User: The target is the ribosomal silencing factor RsfS from Bacteroidota: MNDTKNLVETITKGIQEKKGHGIVIADLSKIDGTICQYFVICHGNSPQQVEAIAESVSDYVREIHGEKPINCAGLGNNLWVAIDYADVLVHIFIPETREYYDLEHLWEDAKLTRIADLD

The starting minibinder is: MKKEEKRKRRKKKIKKFFKELRDAAKQLKKGELDAETAKAVIDIFEAPALAILNKKDREEWAKLLEKLKELYKKLLK

Modelled complex:
């Protein structure tokens, strides 16, 4: 199992810890010209939950892999937070923003894996 | 659905993202945004940069976003 899939698993756990919704993993490795291997897409139901999910992801990755994000965008208003781990890009939305940009449809030629919400 | 058709749809959606960025720059030039709102708009466009995976498109996005940030800095003066 390679380090990138382990990173995706850790990110997923971080999202689940703060009850992130609608987790989709997009495997981009077969799309020409991409600079990363995976998107991990989810949403929180409020800007506050989006921020909490982002913090949890960063904490889990830091604790388990010792990695800090290369870049993090969208903190503050928390309508769309993107966390850059080079090979994996995490996208955390509020629901309206997720629907508007619809990254899952944008990247539907990737291999999409949907992870059921924890209740 | 064919892979080529899906790639063309993605290209078209990315062009729409570029239009949104250019429209935001026009609003900022017109003085239609206060400093706090302008910052929030700029922050919104930081995340789409990470959704653009084509190298040339990402580079063009970065250039346009830098132009928007330069307009924002002029607003603060």
């Amino acid at each position: 199992m390679n380090d990138t899939k382990n990173l995706v698993e850790t990110i997923t756990k971080g999202i689940q810890e703060k009850k992130g919704h609608g987790i989709v993993i997009a495997d981009l490795s077969k799309i020409d010209g991409t600079i990363c291997q995976y998107f991990v897409i989810c949403h929180g139901n409020s800007p506050q939950q989006v921020e909490a999910i982002a913090e949890s992801v960063s904490d889990y990755v830091r604790e388990i892999h010792g990695e800090k994000p290369i870049n993090c965008a969208g903190l503050g208003n928390n309508l769309w937070v993107a966390i850059d781990y080079a090979d994996v890009l995490v996208h955390i939305f509020i629901p309206e923003t997720r629907e508007y940009y619809d990254l899952e449809h944008l990247w539907e030629d990737a291999k999409l894996t949907r992870i059921a919400d924890l209740d | 659905m064919k892979k080529e058709e899906k790639r063309k749809r993605r290209k078209k959606k990315i062009k729409k993202f570029f239009k949104e960025l250019r429209d935001a720059a026009k609003q900022l030039k017109k003085g239609e945004l206060d400093a706090e709102t302008a910052k929030a708009v700029i922050d919104i466009f930081e995340a789409p940069a990470l959704a653009i995976l084509n190298k040339k498109d990402r580079e063009e996005w970065a250039k346009l976003l830098e132009k928007l940030k330069e307009l924002y800095k002029k607003l603060l003066k």

Reply: Every structure and change in binding here comes from prediction, not measurement.

User: The first round substitutes L53→P in a binder loop. Does it bind worse than the starting template?

Reply: The template has no reliable pose, so L53's contacts are unknown. No, predicted binding is about equivalent. The variant's placement is also uncertain, and the template stays.

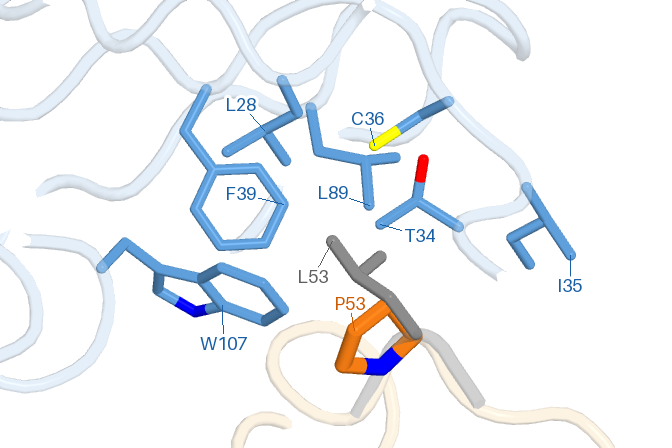
L53→P, with the old side chain gray, the new one orange, and target residues including I35, F39 and W107 blue. Only one of the repeated predictions is pictured each time, with dashes for its possible hydrogen bonds; the discussion ignores those that don't recur across predictions.

User: Would K6→L + F17→A in helix 1, together with L50→V in helix 2, give a better binder?

Reply: Their original contacts are likewise unknown. No, it is predicted to be worse. There is still no dependable pose to explain why, and the template stands.

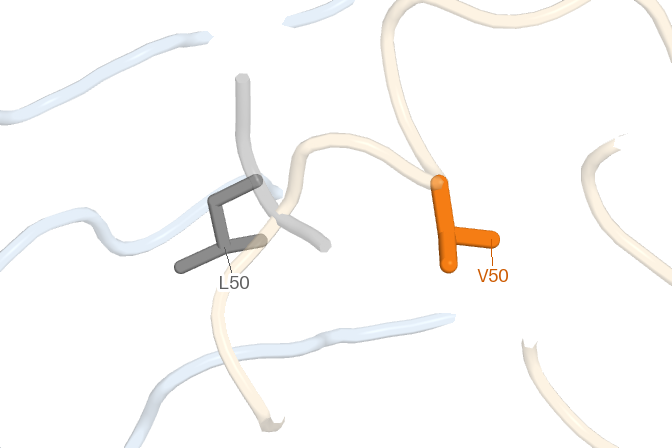
L50→V, with the old binder overlaid on the new pose and no target residue near enough to draw.

User: With F17→W alone, at that unplaced helix 1 position, is binding less or more avid?

Reply: Far more avid in the prediction, making this the template. A convincing pose appears, with W17 against target Y101, L103 and L106. The larger indole ring probably covers this hydrophobic patch more fully.

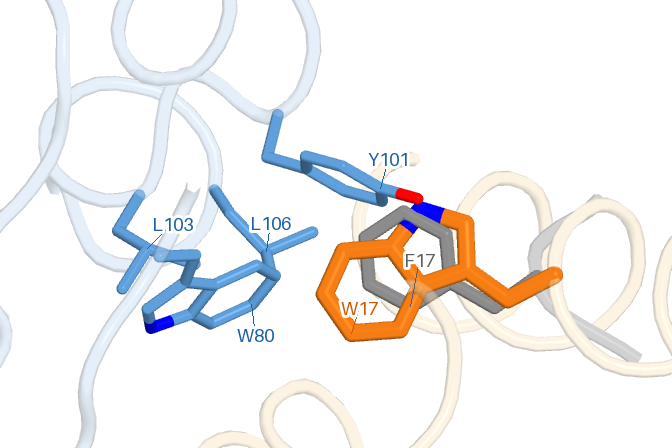
F17→W beside target W80, Y101, L103 and L106.

User: K13 in helix 1 rests on target L106. What happens with K13→R?

Reply: Predicted binding stays put, as does the template. Arginine retains L106 and hydrogen-bonds to the backbone of target Y101. Either long, positive side chain seems to serve.

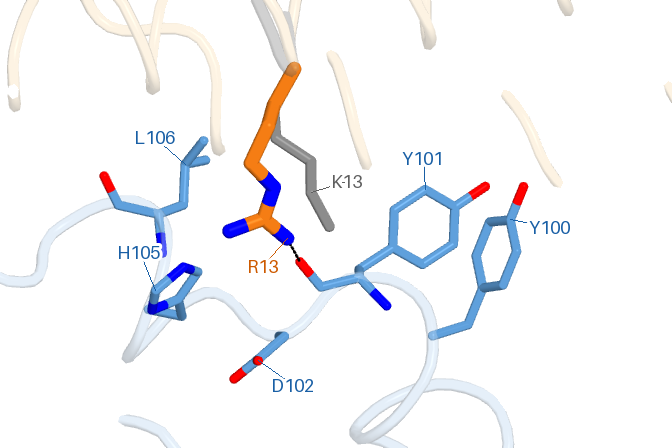
K13→R beside target Y101, D102 and L106.

User: E20 in helix 1 hydrogen-bonds to target Y100, and A40 in helix 2 grazes target N77. Loop residue L53 lies against target T34, C36, F39 and W107, bonding backbone to backbone with I35. Is E20→S + A40→S + L53→F worse?

Reply: Yes, far worse by prediction, so it is dropped. Neither serine holds a contact. F53 adds target L28 and I35 packing, but binder L50 leaves target D84, and binder R58 leaves I35. The lost hydrogen bond or the bulkier ring could be responsible.

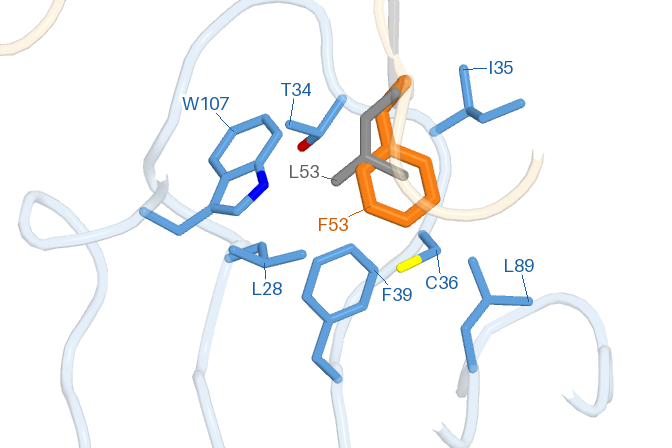
L53→F among target L28, I35, F39 and W107.

User: R10 in helix 1 meets target L106 and W107 and salt-bridges to D109. A51 in helix 2 sits on target W80 and L103, while K55 in helix 3 brushes I35. Would R10→Y + A51→L + K55→M improve things?

Reply: No, expect a much worse binder, with no trustworthy pose. Leucine may crowd alanine's space, and tyrosine cannot form the salt bridge, but the effects are inseparable. The template stays.

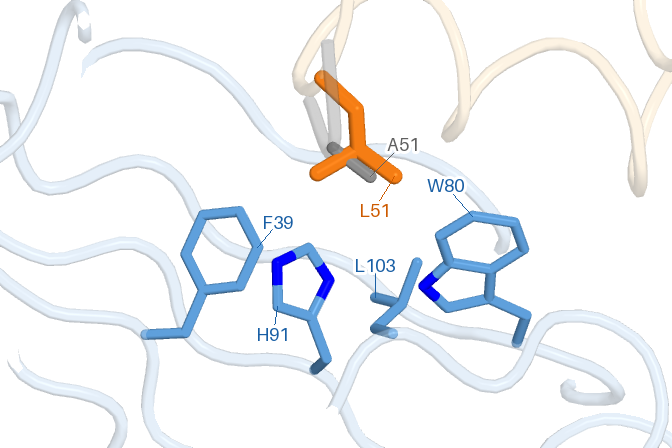
A51→L near target F39, W80 and L103.

User: L50 contacts target A82 and D84, A51 contacts W80 and L103, and R58 in helix 3 contacts I35. Does L50→F + A51→V + R58→L bind less or more avidly?

Reply: Much less avidly, the prediction says, so it is discarded. The pose becomes uncertain. Extra bulk at 50 and 51 may not fit against the target's strands, though losing R58 could also matter.

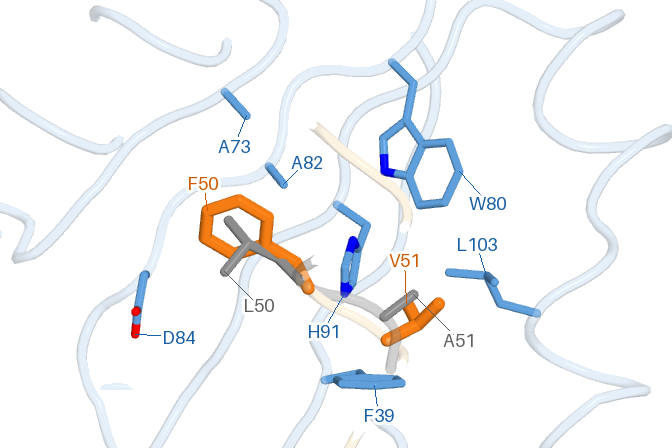
L50→F + A51→V near target W80, A82, D84 and L103.

User: E66 in helix 3 has no lasting target contact. What does E66→K do?

Reply: Computed binding barely moves, and the template is unchanged. Lysine makes no stable contact either, which probably explains why reversing the charge matters so little.

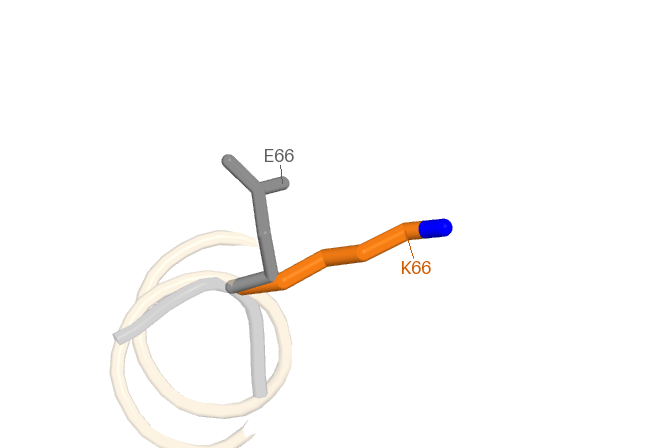
E66→K, with no target residue close enough to show.

User: Again L50 lies on target A82 and D84, and R58 on I35. Is L50→I + R58→M worse?

Reply: Yes, predicted binding falls sharply and the pose is unreliable, so both are set aside. Isoleucine branches nearer the backbone and methionine lacks arginine's charge; either might disturb the fit.

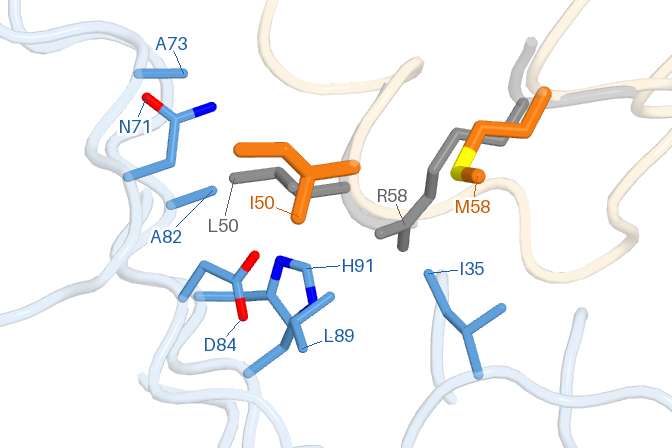
L50→I + R58→M near target I35, A82 and D84.

User: W17 covers target Y101, L103 and L106, while I44 in helix 2 skims N77, L79 and Y101. Would W17→I + I44→A be better?

Reply: No, it is modelled as far worse, without a settled pose, and the template holds. Given the earlier gain from W17 alone, losing its ring is the likelier cause.

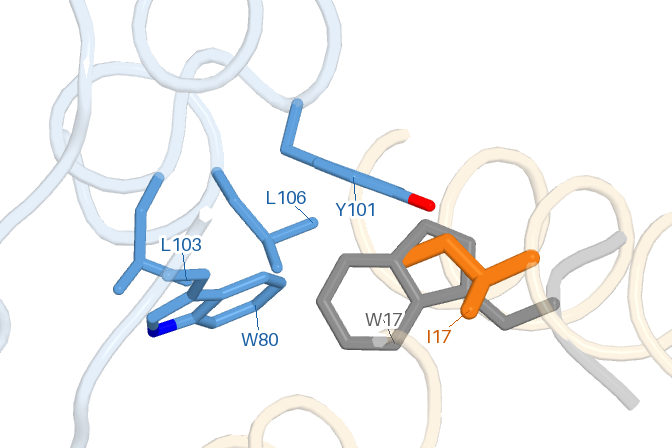
W17→I beside target Y101, L103 and L106.

User: Terminal M1 grazes target E108. In helix 2, P48 rests on target W80 and Y101, and L50 on A82 and D84. Is M1→Y + P48→V + L50→K less or more avid?

Reply: Far less avid by prediction, so none carries forward. No clear pose remains. Burying lysine's charge could be costly, as could valine's branching beside target W80.

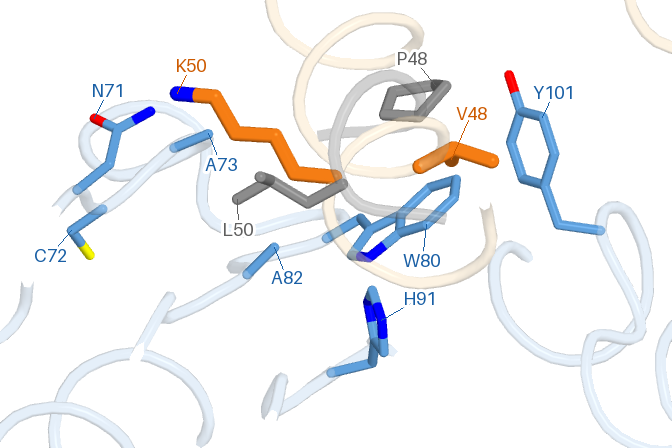
L50→K + P48→V overlaid on the earlier pose, near target W80, A82 and Y101.

User: With W17 on target Y101, L103 and L106, and I44 just reaching N77, L79 and Y101, what does W17→V + I44→L do?

Reply: Predicted binding decreases greatly, the pose is lost, and the template stays. Position 44 remains large this time, strengthening the inference that small aliphatic residues cannot replace W17.

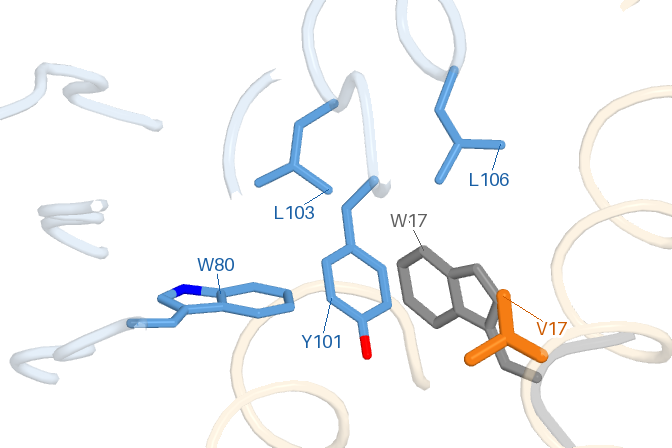
W17→V beside target W80, Y101, L103 and L106.

User: In helix 1, R9 salt-bridges to target E108 and E20 hydrogen-bonds to Y100. D43 in helix 2 brushes target N77. Is R9→Y + E20→D + D43→Q worse?

Reply: No, it is predicted to be better and becomes the template. Y9 lies against target H105 and L106, Q43 hydrogen-bonds to N77 and its backbone, and D20 only grazes Y100. Binder K6 now pairs with target E108. Aromatic packing and glutamine's longer reach may both help, but neither is isolated.

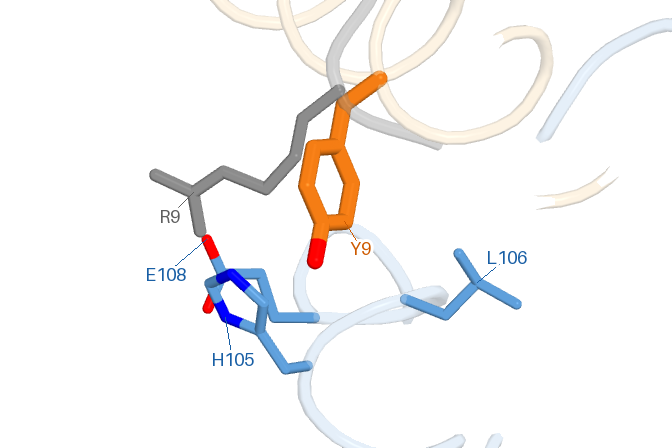
R9→Y beside target H105, L106 and E108.

User: R58 leans on target I35. Would R58→Y alone give a better binder?

Reply: No, a far worse one in the prediction, so R58 stays. Tyrosine holds no target contact. Arginine's long, flexible, charged side chain may suit this spot, consistent with the poor leucine and methionine combinations.

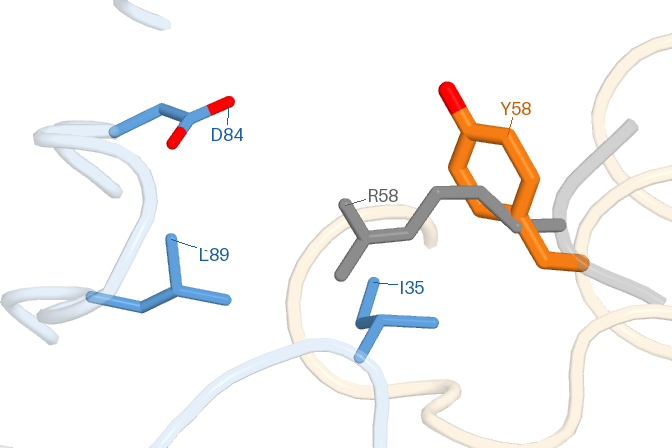
R58→Y near target I35, D84 and L89.

User: Loop residue N54 only just meets target G33. Does N54→G bind less or more avidly?

Reply: Much less avidly, as computed, so N54 remains. Glycine makes no steady contact. Binder W17 and I44 gain contacts around target Y100 and Y101, but binder L53 loses T34 and C36, and A51 loses L103. Glycine may loosen the loop that positions them.

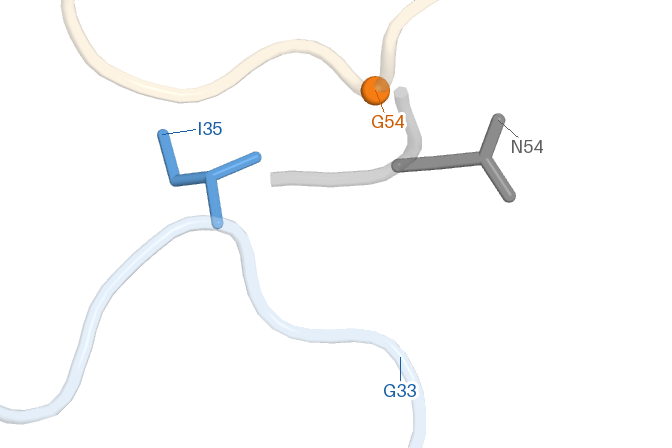
N54→G near target G33 and I35.

User: K16 in helix 1 has no stable target contact, and P48 now rests only on target W80. What happens with K16→P + P48→A?

Reply: Predicted binding increases, giving a new template. A48 keeps W80 and P16 stays out of contact. Binder K3 reaches target D32, A40 settles on N77, and K6 switches from E108 to D109. Alanine may steady helix 2, but proline's share is unknown and the contacts offer no clear explanation.

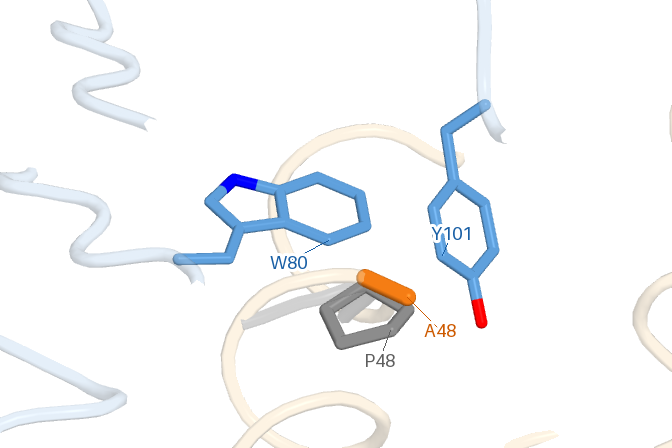
P48→A beside target W80 and Y101.

User: K6 in helix 1 salt-bridges to target D109. Is K6→F worse?

Reply: No, the prediction is better, and it becomes the template. F6 lies against target W107, joined by binder M1 and E5, while R10 leaves it. Aromatic packing apparently outweighs the lost salt bridge and E5's new proximity to the like-charged target D109.

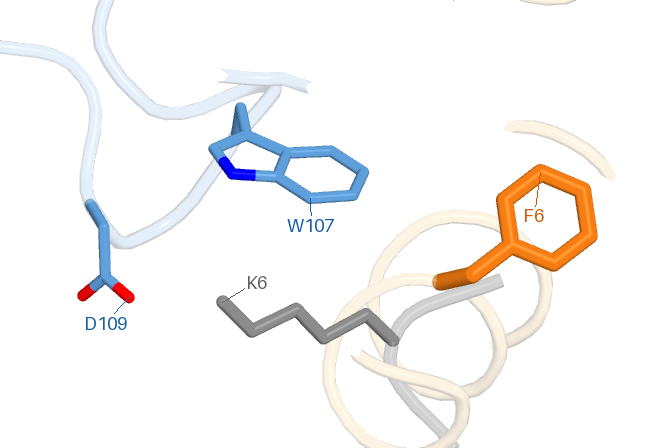
K6→F beside target W107 and D109.

User: Y9 sits on target L106 and W107, and L50 on A82. Would Y9→W + L50→S be better?

Reply: No, it is predicted to be far worse and is dropped. W9 keeps those contacts and adds target E108, but S50 merely brushes F39, A82, L89 and H91. Binder M1 and E5 leave target W107, and K8 loses its salt bridge to E108. Serine may underfill its site, or tryptophan may displace helix 1.

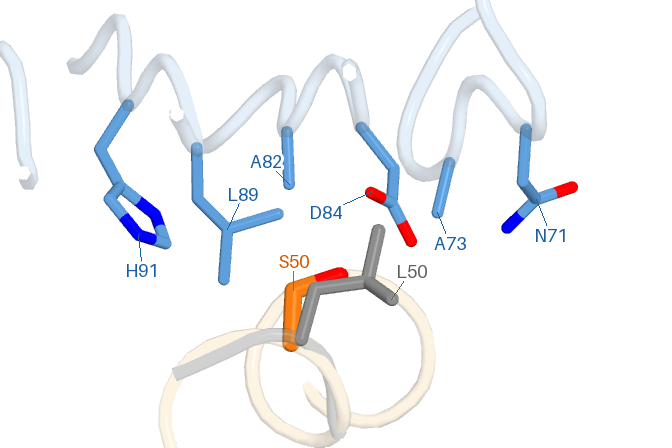
L50→S near target A82, L89 and H91.

User: Which design is best overall, and what does this target want?

Reply: The best carries K6→F + R9→Y + K16→P + F17→W + E20→D + D43→Q + P48→A and is predicted to bind far better than the start: MKKEEFRKYRKKKIKPWFKDLRDAAKQLKKGELDAETAKAVIQIFEAAALAILNKKDREEWAKLLEKLKELYKKLLK

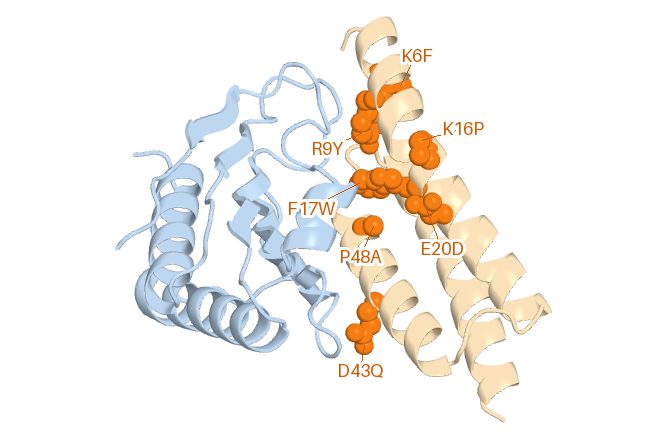
The final complex, with the target pale blue, the binder pale orange and the substituted side chains as orange spheres.

The predictions favor aromatics along binder helix 1: W17 on target Y101, L103 and L106, F6 on W107, and Y9 on L106 and W107. Only W17 and F6 show gains individually. Along helix 2, they favor small A47, A48 and A51 over target W80, with I44 alongside and L50 on A82.

Polar contacts complete the modelled interface: binder K13 with target D102, K8 with E108, D20 with Y100, and Q43 with N77. Binder L53 bonds to the backbone of target I35 and covers F39, while R58 rests on I35.

The predictions argue against glycine at 54 and tyrosine at 58. Small residues at 17, larger ones at 51 and replacements for L50 also fare poorly, though only ever tested alongside other substitutions.